# Redesigning a minibinder for a Tylenchina CID domain-containing protein

The starting design was a 69-residue minibinder that lay across a largely helical CID domain-containing protein from Tylenchina, of which the sequence shown may be just one domain.

Target sequence: MDSEVMITFNKALLSVTESKAPISKQKIFDITKAAMNAIRYFKHVVLAIEKFLVKCRSEHKLSGLYVMDSILRQAKKQYKHKDVFAPRFAVNLQNTFTNILTCDTNDRLKVVRVINLWQANEIFKDEK

Starting binder: EEEYYRPRDYDYNPDDFDKISREDFAEALIRLAKFLGLPGAPEVIRRKFREGKGDDGFEVLEDVLREFR

The binder's N-terminal loop ran along target I23 and K25, pairing backbone with backbone and setting binder Y5 and P7 against target Y66. Its first helix put F17 on target L109 and R113. From the second helix, L32, F35 and L36 covered a hydrophobic patch around target F97, I115 and W118, while the fourth helix rested on target L101.

All structures and outcomes here were computed, and none has experimental support. In each trial, substitutions were made in the binder's parent sequence, meaning the best design up to that point, and judged against it.

## The N-terminal loop and the helices behind it

Trial 1 changed E to P at position 1, Y to H at position 5 and R to Q at position 69. Once these were introduced, the predicted interaction weakened. The variant could not be placed reliably, so only the old contacts offered clues. Binder E1 had no stable partner and R69 leaned on target T98, but Y5 packed against target K25, I28, Y66 and S70 and hydrogen-bonded to D69. Histidine is shorter and lacks the hydroxyl, which made position 5 the likeliest cause.

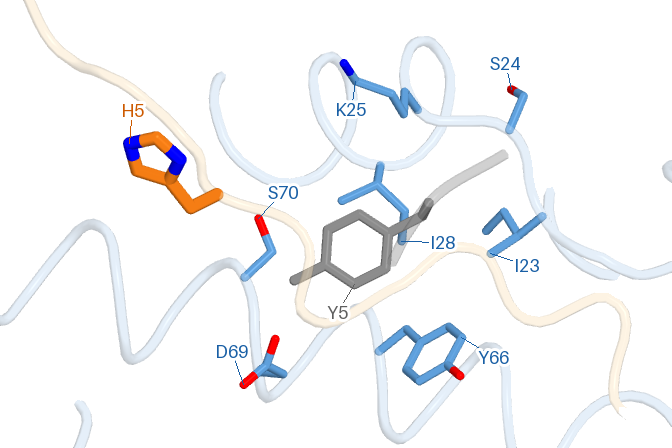
Y to H at position 5, overlaid on the parent's pose, with the old side chain gray, the new one orange and target residues, including I28, Y66 and D69, blue. Throughout, dashed lines are the polar contacts of just the one model drawn; the text counts only contacts that most of the models share.

Trial 2 combined P to A at position 7, R to L at position 8 and E to V at position 62. The complex was predicted to be less stable, and its pose was uncertain. Binder P7 had sat on target Y66 and V114, R8 on R73, and E62 on L101. Proline stiffens a loop as well as offering a nonpolar ring, so alanine may have cost both shape and packing, though the other substitutions could have contributed.

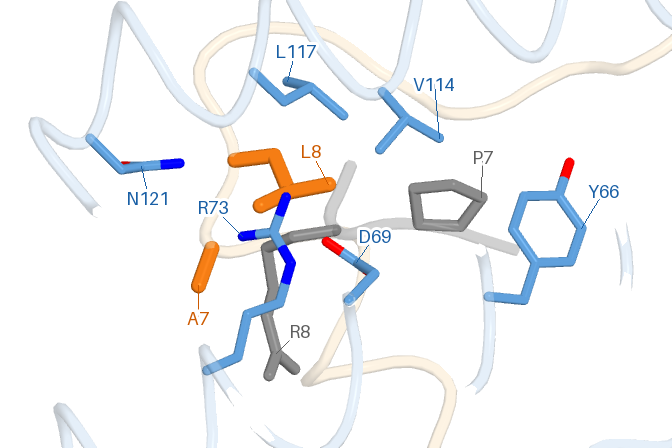
P to A at position 7 and R to L at position 8, overlaid on the parent's pose near target Y66, R73 and V114.

Trial 3 made N to S at position 13 and E to L at position 62. Predicted binding held about steady. Binder N13 had only grazed target R113, and serine found no lasting partner. Leucine packed on target L101 as glutamate had, while binder E59 gained a salt bridge to target R108. A greasier side chain at position 62 brought no evident benefit, and the parent was kept.

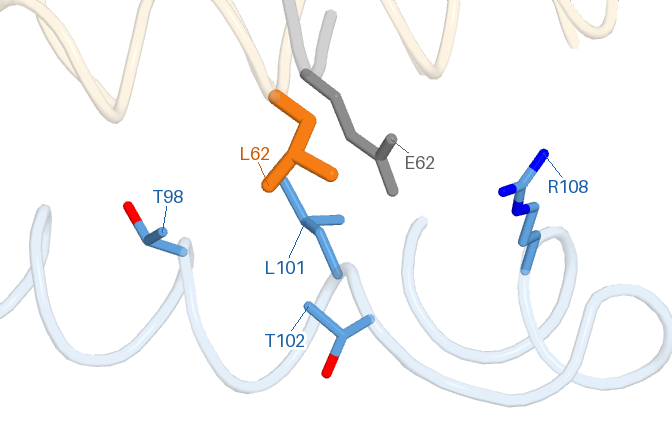
E to L at position 62, with target T98, L101 and R108.

Trial 4 introduced Y to D at position 10, F to I at position 17 and G to K at position 37. The predicted affinity hardly moved, so the parent stayed. Position 10 lost a glancing contact with target L117, and position 37 still just brushed Q94. Isoleucine at position 17 kept target R113 but let go of L109, and binder Y5 gained a hydrogen bond to target R73. The ring's contact with L109 seemed dispensable in this setting.

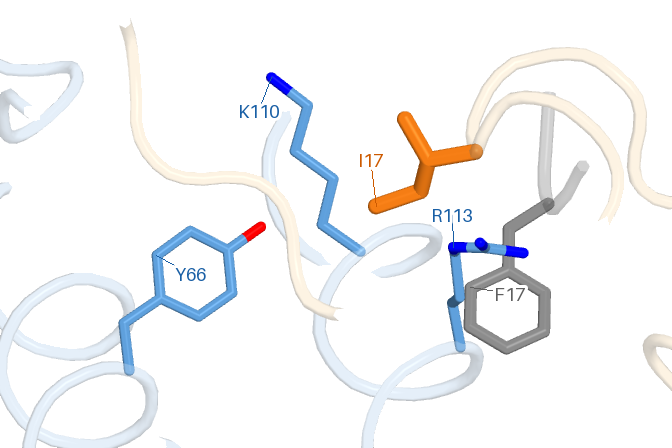
F to I at position 17, with the old binder overlaid on the new pose beside target Y66, K110 and R113.

Trial 5 paired Y to L at position 5 with F to W at position 35. The modelled interaction weakened, leaving no trustworthy pose. Leucine could not supply the hydrogen bond from binder Y5 to target D69. Binder F35 had been surrounded by target L93, I115, W118, Q119 and F124, where tryptophan may have been too bulky. Either substitution could have been responsible.

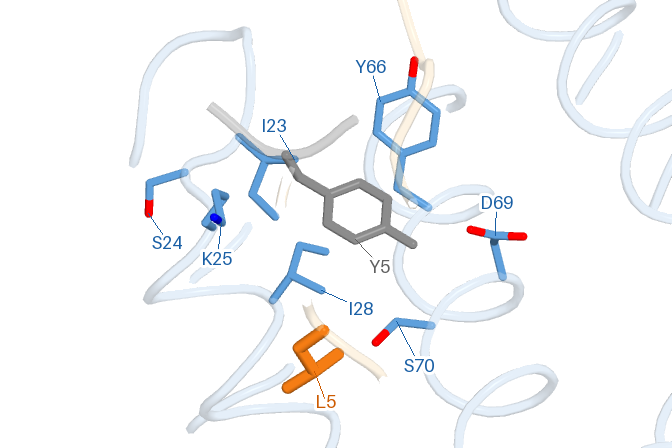
Y to L at position 5, overlaid on the parent's pose among target I28, Y66, D69 and S70.

## The second helix and its neighbors

Trial 6 changed Y to E at position 12 and A to G at position 28. The complex was predicted to be more stable, and this variant became the parent sequence. Position 12 traded a light touch on target R113 for one on L117. Binder A28 had skimmed target V112 and N116, whereas glycine made a backbone hydrogen bond to N116.

The pose also shifted. Binder D24 and F17 gained backbone hydrogen bonds to target N116 and R113 respectively, and Y5 bonded to R73. Binder F17 left target L109, and R31 and F35 each lost a contact with Q119. Removing the methyl group may have let the helix settle differently, but its effect was not separated from that of E12.

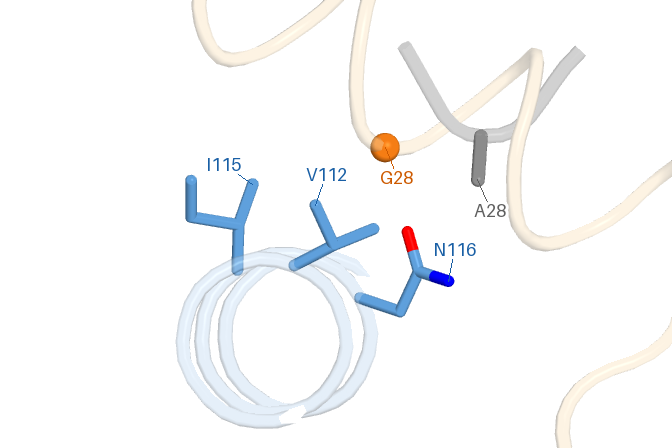
A to G at position 28, facing target V112, I115 and N116.

Trial 7 made E to R at position 2, Y to R at position 5 and F to V at position 58. Predicted binding declined sharply, and no dependable pose emerged. Binder E2 had no regular partner, but Y5 had been hydrogen-bonding to target D69 and R73, and F58 had packed on R108. Arginine at position 5 would bring positive charge near target K25 and R73, and valine would shorten the reach of position 58. Every replacement of Y5 had accompanied a loss, though always alongside other substitutions.

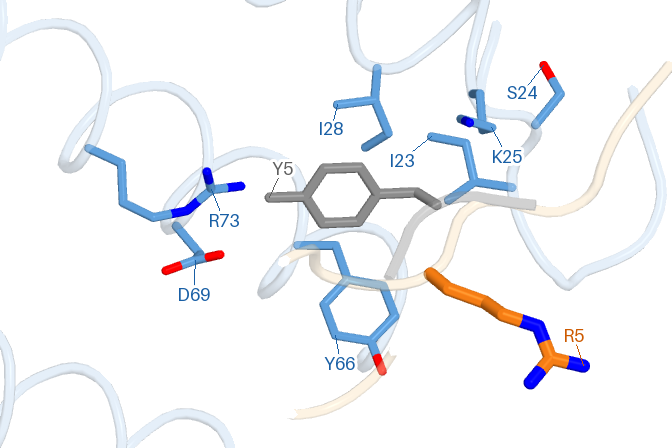
Y to R at position 5, with target K25, Y66, D69 and R73.

Trial 8 combined L to W at position 29 with L to F at position 36. The predicted affinity fell steeply, and the binder could not be positioned with confidence. Binder L29 had lain at the edge of target V112, while L36 packed on F97 and L101 and hydrogen-bonded through the backbone to Q94. Larger, rigid rings plausibly crowded this face or disturbed the binder's own core.

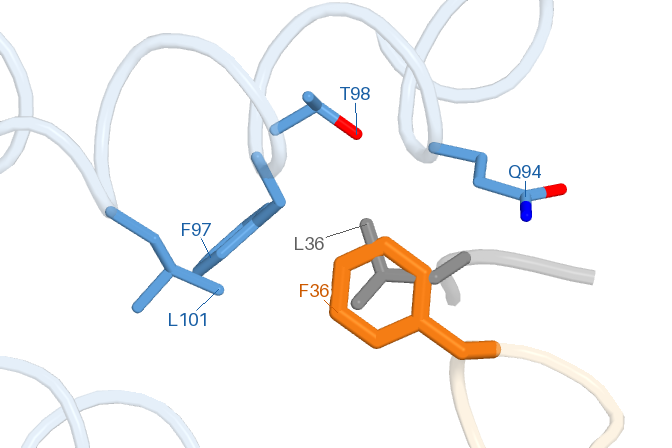
L to F at position 36, with target Q94, F97 and L101.

Trial 9 introduced R to Q at position 31 and G to N at position 37. The predicted interaction strengthened, and both were carried forward. Glutamine kept the packing on target I115 and Q119 but gave up arginine's contact with E127 and its hydrogen bond to Q119. Asparagine, like glycine, only brushed target Q94. Binder L29 settled onto target V112 and F58 onto L109, while the bonds from Y5 to R73 and from G28 to N116 disappeared. Better nonpolar packing may have outweighed those losses, but the contacts gave no clear explanation.

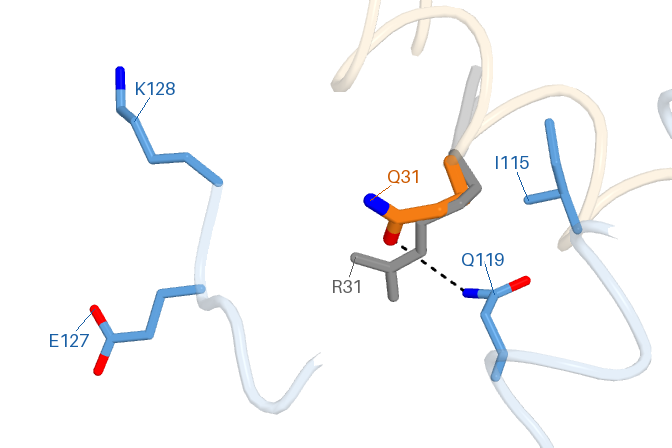
R to Q at position 31, with target I115, Q119 and E127.

## The face around target R108 and L109

Trial 10 changed I to V at position 20 and E to Q at position 62. The complex was expected to be less stable. Binder I20 had packed on target R113 and N116, and the shorter valine scarcely reached R113. Binder E62 had by now formed a salt bridge with target R108, which neutral glutamine reduced to a light touch. Both losses could have mattered, although leucine had been tolerated at position 62 when the parent lacked that bridge. A regained bond from binder Y5 to target R73 did not compensate.

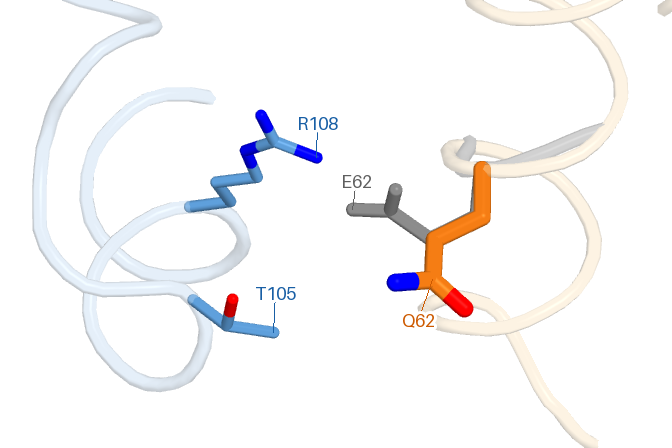
E to Q at position 62, beside target T105 and R108.

Trial 11 made L to R at position 29 and F to Y at position 58. Computed binding declined greatly, with no reliable placement. Binder L29 had packed on target V112, and F58 on T105 and L109. Arginine and tyrosine would bring a charge and a hydroxyl into these contacts, and polar groups are costly to bury without partners.

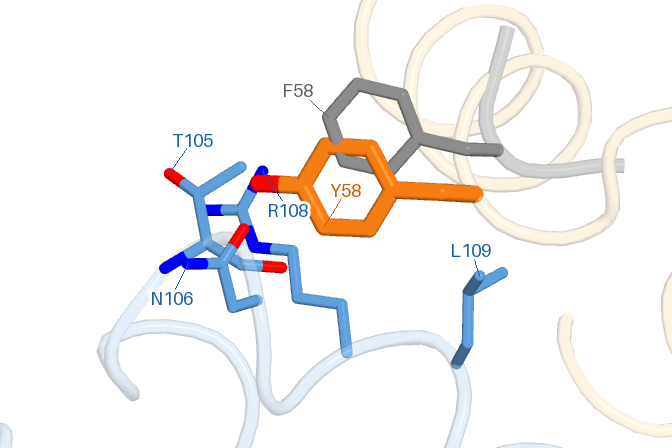
F to Y at position 58, overlaid on the parent's pose near target T105, R108 and L109.

Trial 12 paired E to R at position 27 with F to M at position 58. The predicted affinity rose, making this the new parent sequence. Position 27 stayed at the fringe of target N116 and Q119. Methionine kept target L109 and exchanged T105 for R108, and binder F35 gained packing on target F124. A long, flexible, nonpolar chain may suit this spot better than short valine or a rigid ring, though the charge reversal at position 27 could also have helped.

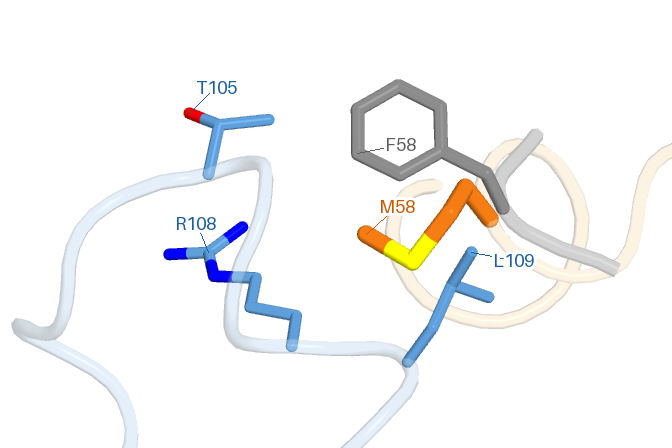
F to M at position 58, against target T105, R108 and L109.

## The loops and the central patch

Trial 13 introduced P to A at position 7 and L to V at position 65. The predicted interaction weakened. Position 65 remained marginal to target L101, but the pose shifted, and position 7 left target Y66, D69 and V114 for K25. Binder E3 lost its backbone pairing, packing and salt bridge with target K25. New packing of binder Y5 on target F29, and of Y10 on I28 and Y66, did not make up for this. Together with trial 2, it suggested that proline held the loop in register.

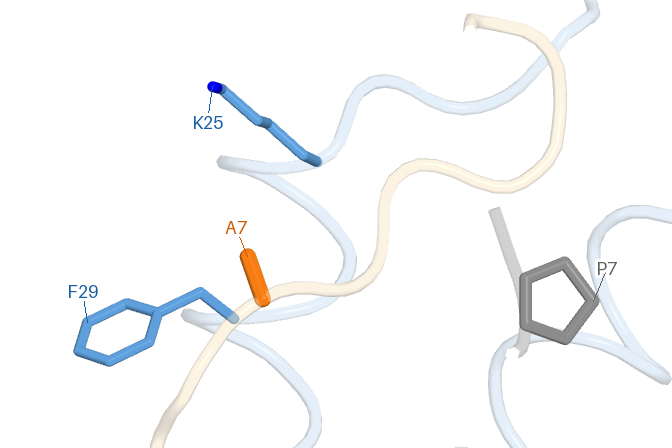
P to A at position 7, with the old binder overlaid on the new pose near target K25 and F29.

Trial 14 changed E to I at position 12 and F to L at position 17. The modelled complex was less stable. Neither residue at position 12 had a consistent partner. Leucine at position 17 lost both the packing and the backbone hydrogen bond with target R113, and binder D24 and F35 slipped off target N116 and F124 respectively. Since isoleucine had kept R113 and been tolerated in trial 4, the contact probably mattered more than aromaticity itself.

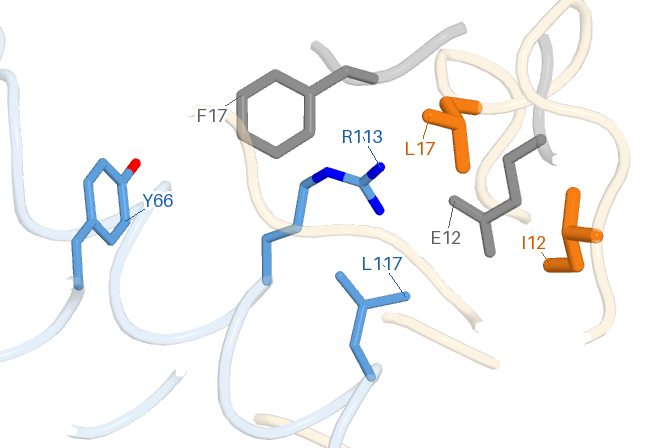
F to L at position 17 and E to I at position 12, with target Y66, R113 and L117.

Trial 15 combined E to D at position 12, L to M at position 32 and F to R at position 35. Predicted binding declined severely, and the pose was undetermined. Binder E12 had been free of steady contact, but L32 had packed on target F97, L101 and I115, and F35 on L93, F97, I115, W118 and F124. The first two substitutions were conservative, so driving a charge into the hydrophobic pocket of F35 was the most plausible cause.

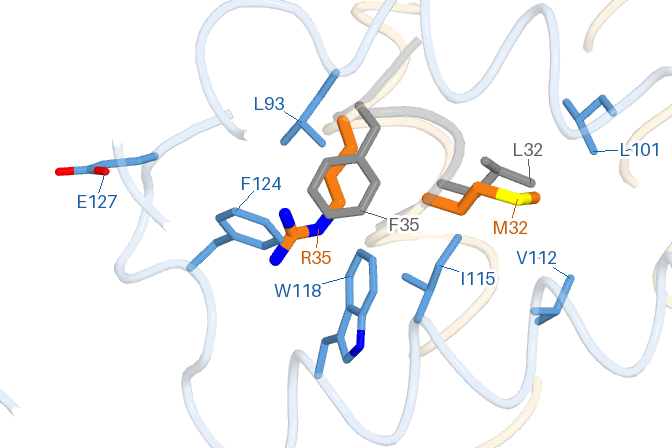
F to R at position 35 and L to M at position 32, overlaid on the parent's pose among target L93, L101, I115, W118 and F124.

Trial 16 made Y to E at position 4, I to L at position 20 and G to A at position 28. The predicted affinity rose, and all three were kept. Glutamate packed on target P22 as tyrosine had, and leucine held N116 while releasing R113. The restored alanine packed on target N116 and made a backbone hydrogen bond to Q119. Binder F17 spread onto target V114 and L117, and Y5 onto I23, although D24 lost its bond to N116 and L61 its packing on R108. Glycine and alanine had each featured in an improvement at position 28, so any preference there probably depended on the surroundings.

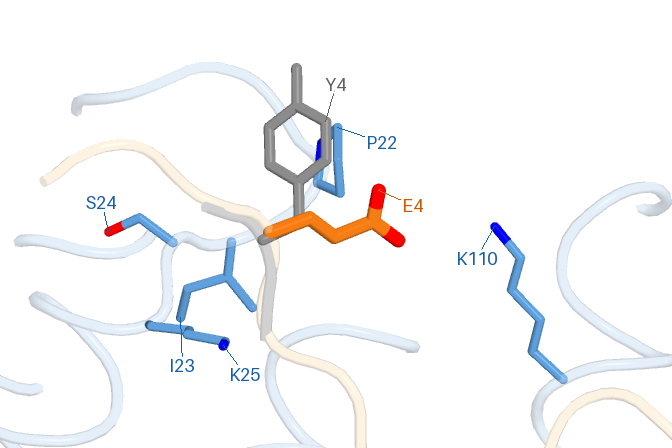
Y to E at position 4, beside target P22, I23 and K25.

## The resulting complex

The trial 16 variant was the best overall, ranking far above the start with a confidently predicted interface. It differed from the start in carrying E4, E12, L20, R27, Q31, N37 and M58.

Final binder: EEEEYRPRDYDENPDDFDKLSREDFARALIQLAKFLNLPGAPEVIRRKFREGKGDDGMEVLEDVLREFR

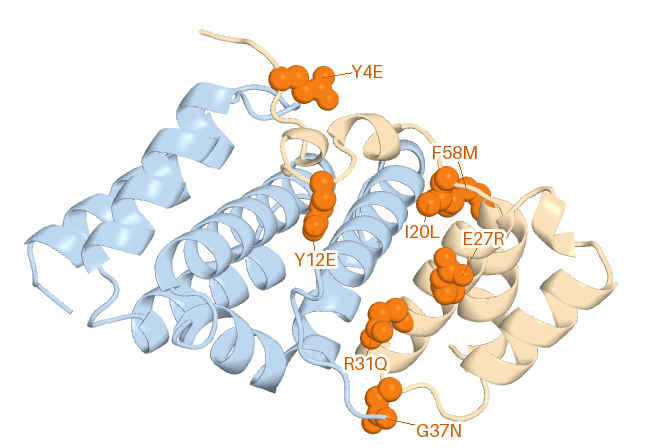
The whole final complex, with the target pale blue, the binder pale orange and side chains that differ from the start as orange spheres.

## What this target wants

Because substitutions always came in groups, these preferences are inferences. In the N-terminal loop, the predictions favored backbone pairing with target I23 and K25, an acidic binder E3 beside K25, tyrosine at position 5 to pack on target Y66 and bond to D69, and proline at position 7. Position 4 did not need a ring.

On the hydrophobic patch, they favored phenylalanine at binder position 35 and leucines at 29, 32 and 36. Around target R113 and N116, they favored a hydrophobic residue at position 17 that stayed in contact, leucine or isoleucine at 20, and a small residue at 28. Neutral glutamine served at position 31, and methionine at 58 suited target R108 and L109.

The predictions argued against replacing binder Y5 or P7, adding bulk or charge to the second helix's hydrophobic face, and using valine or tyrosine at position 58.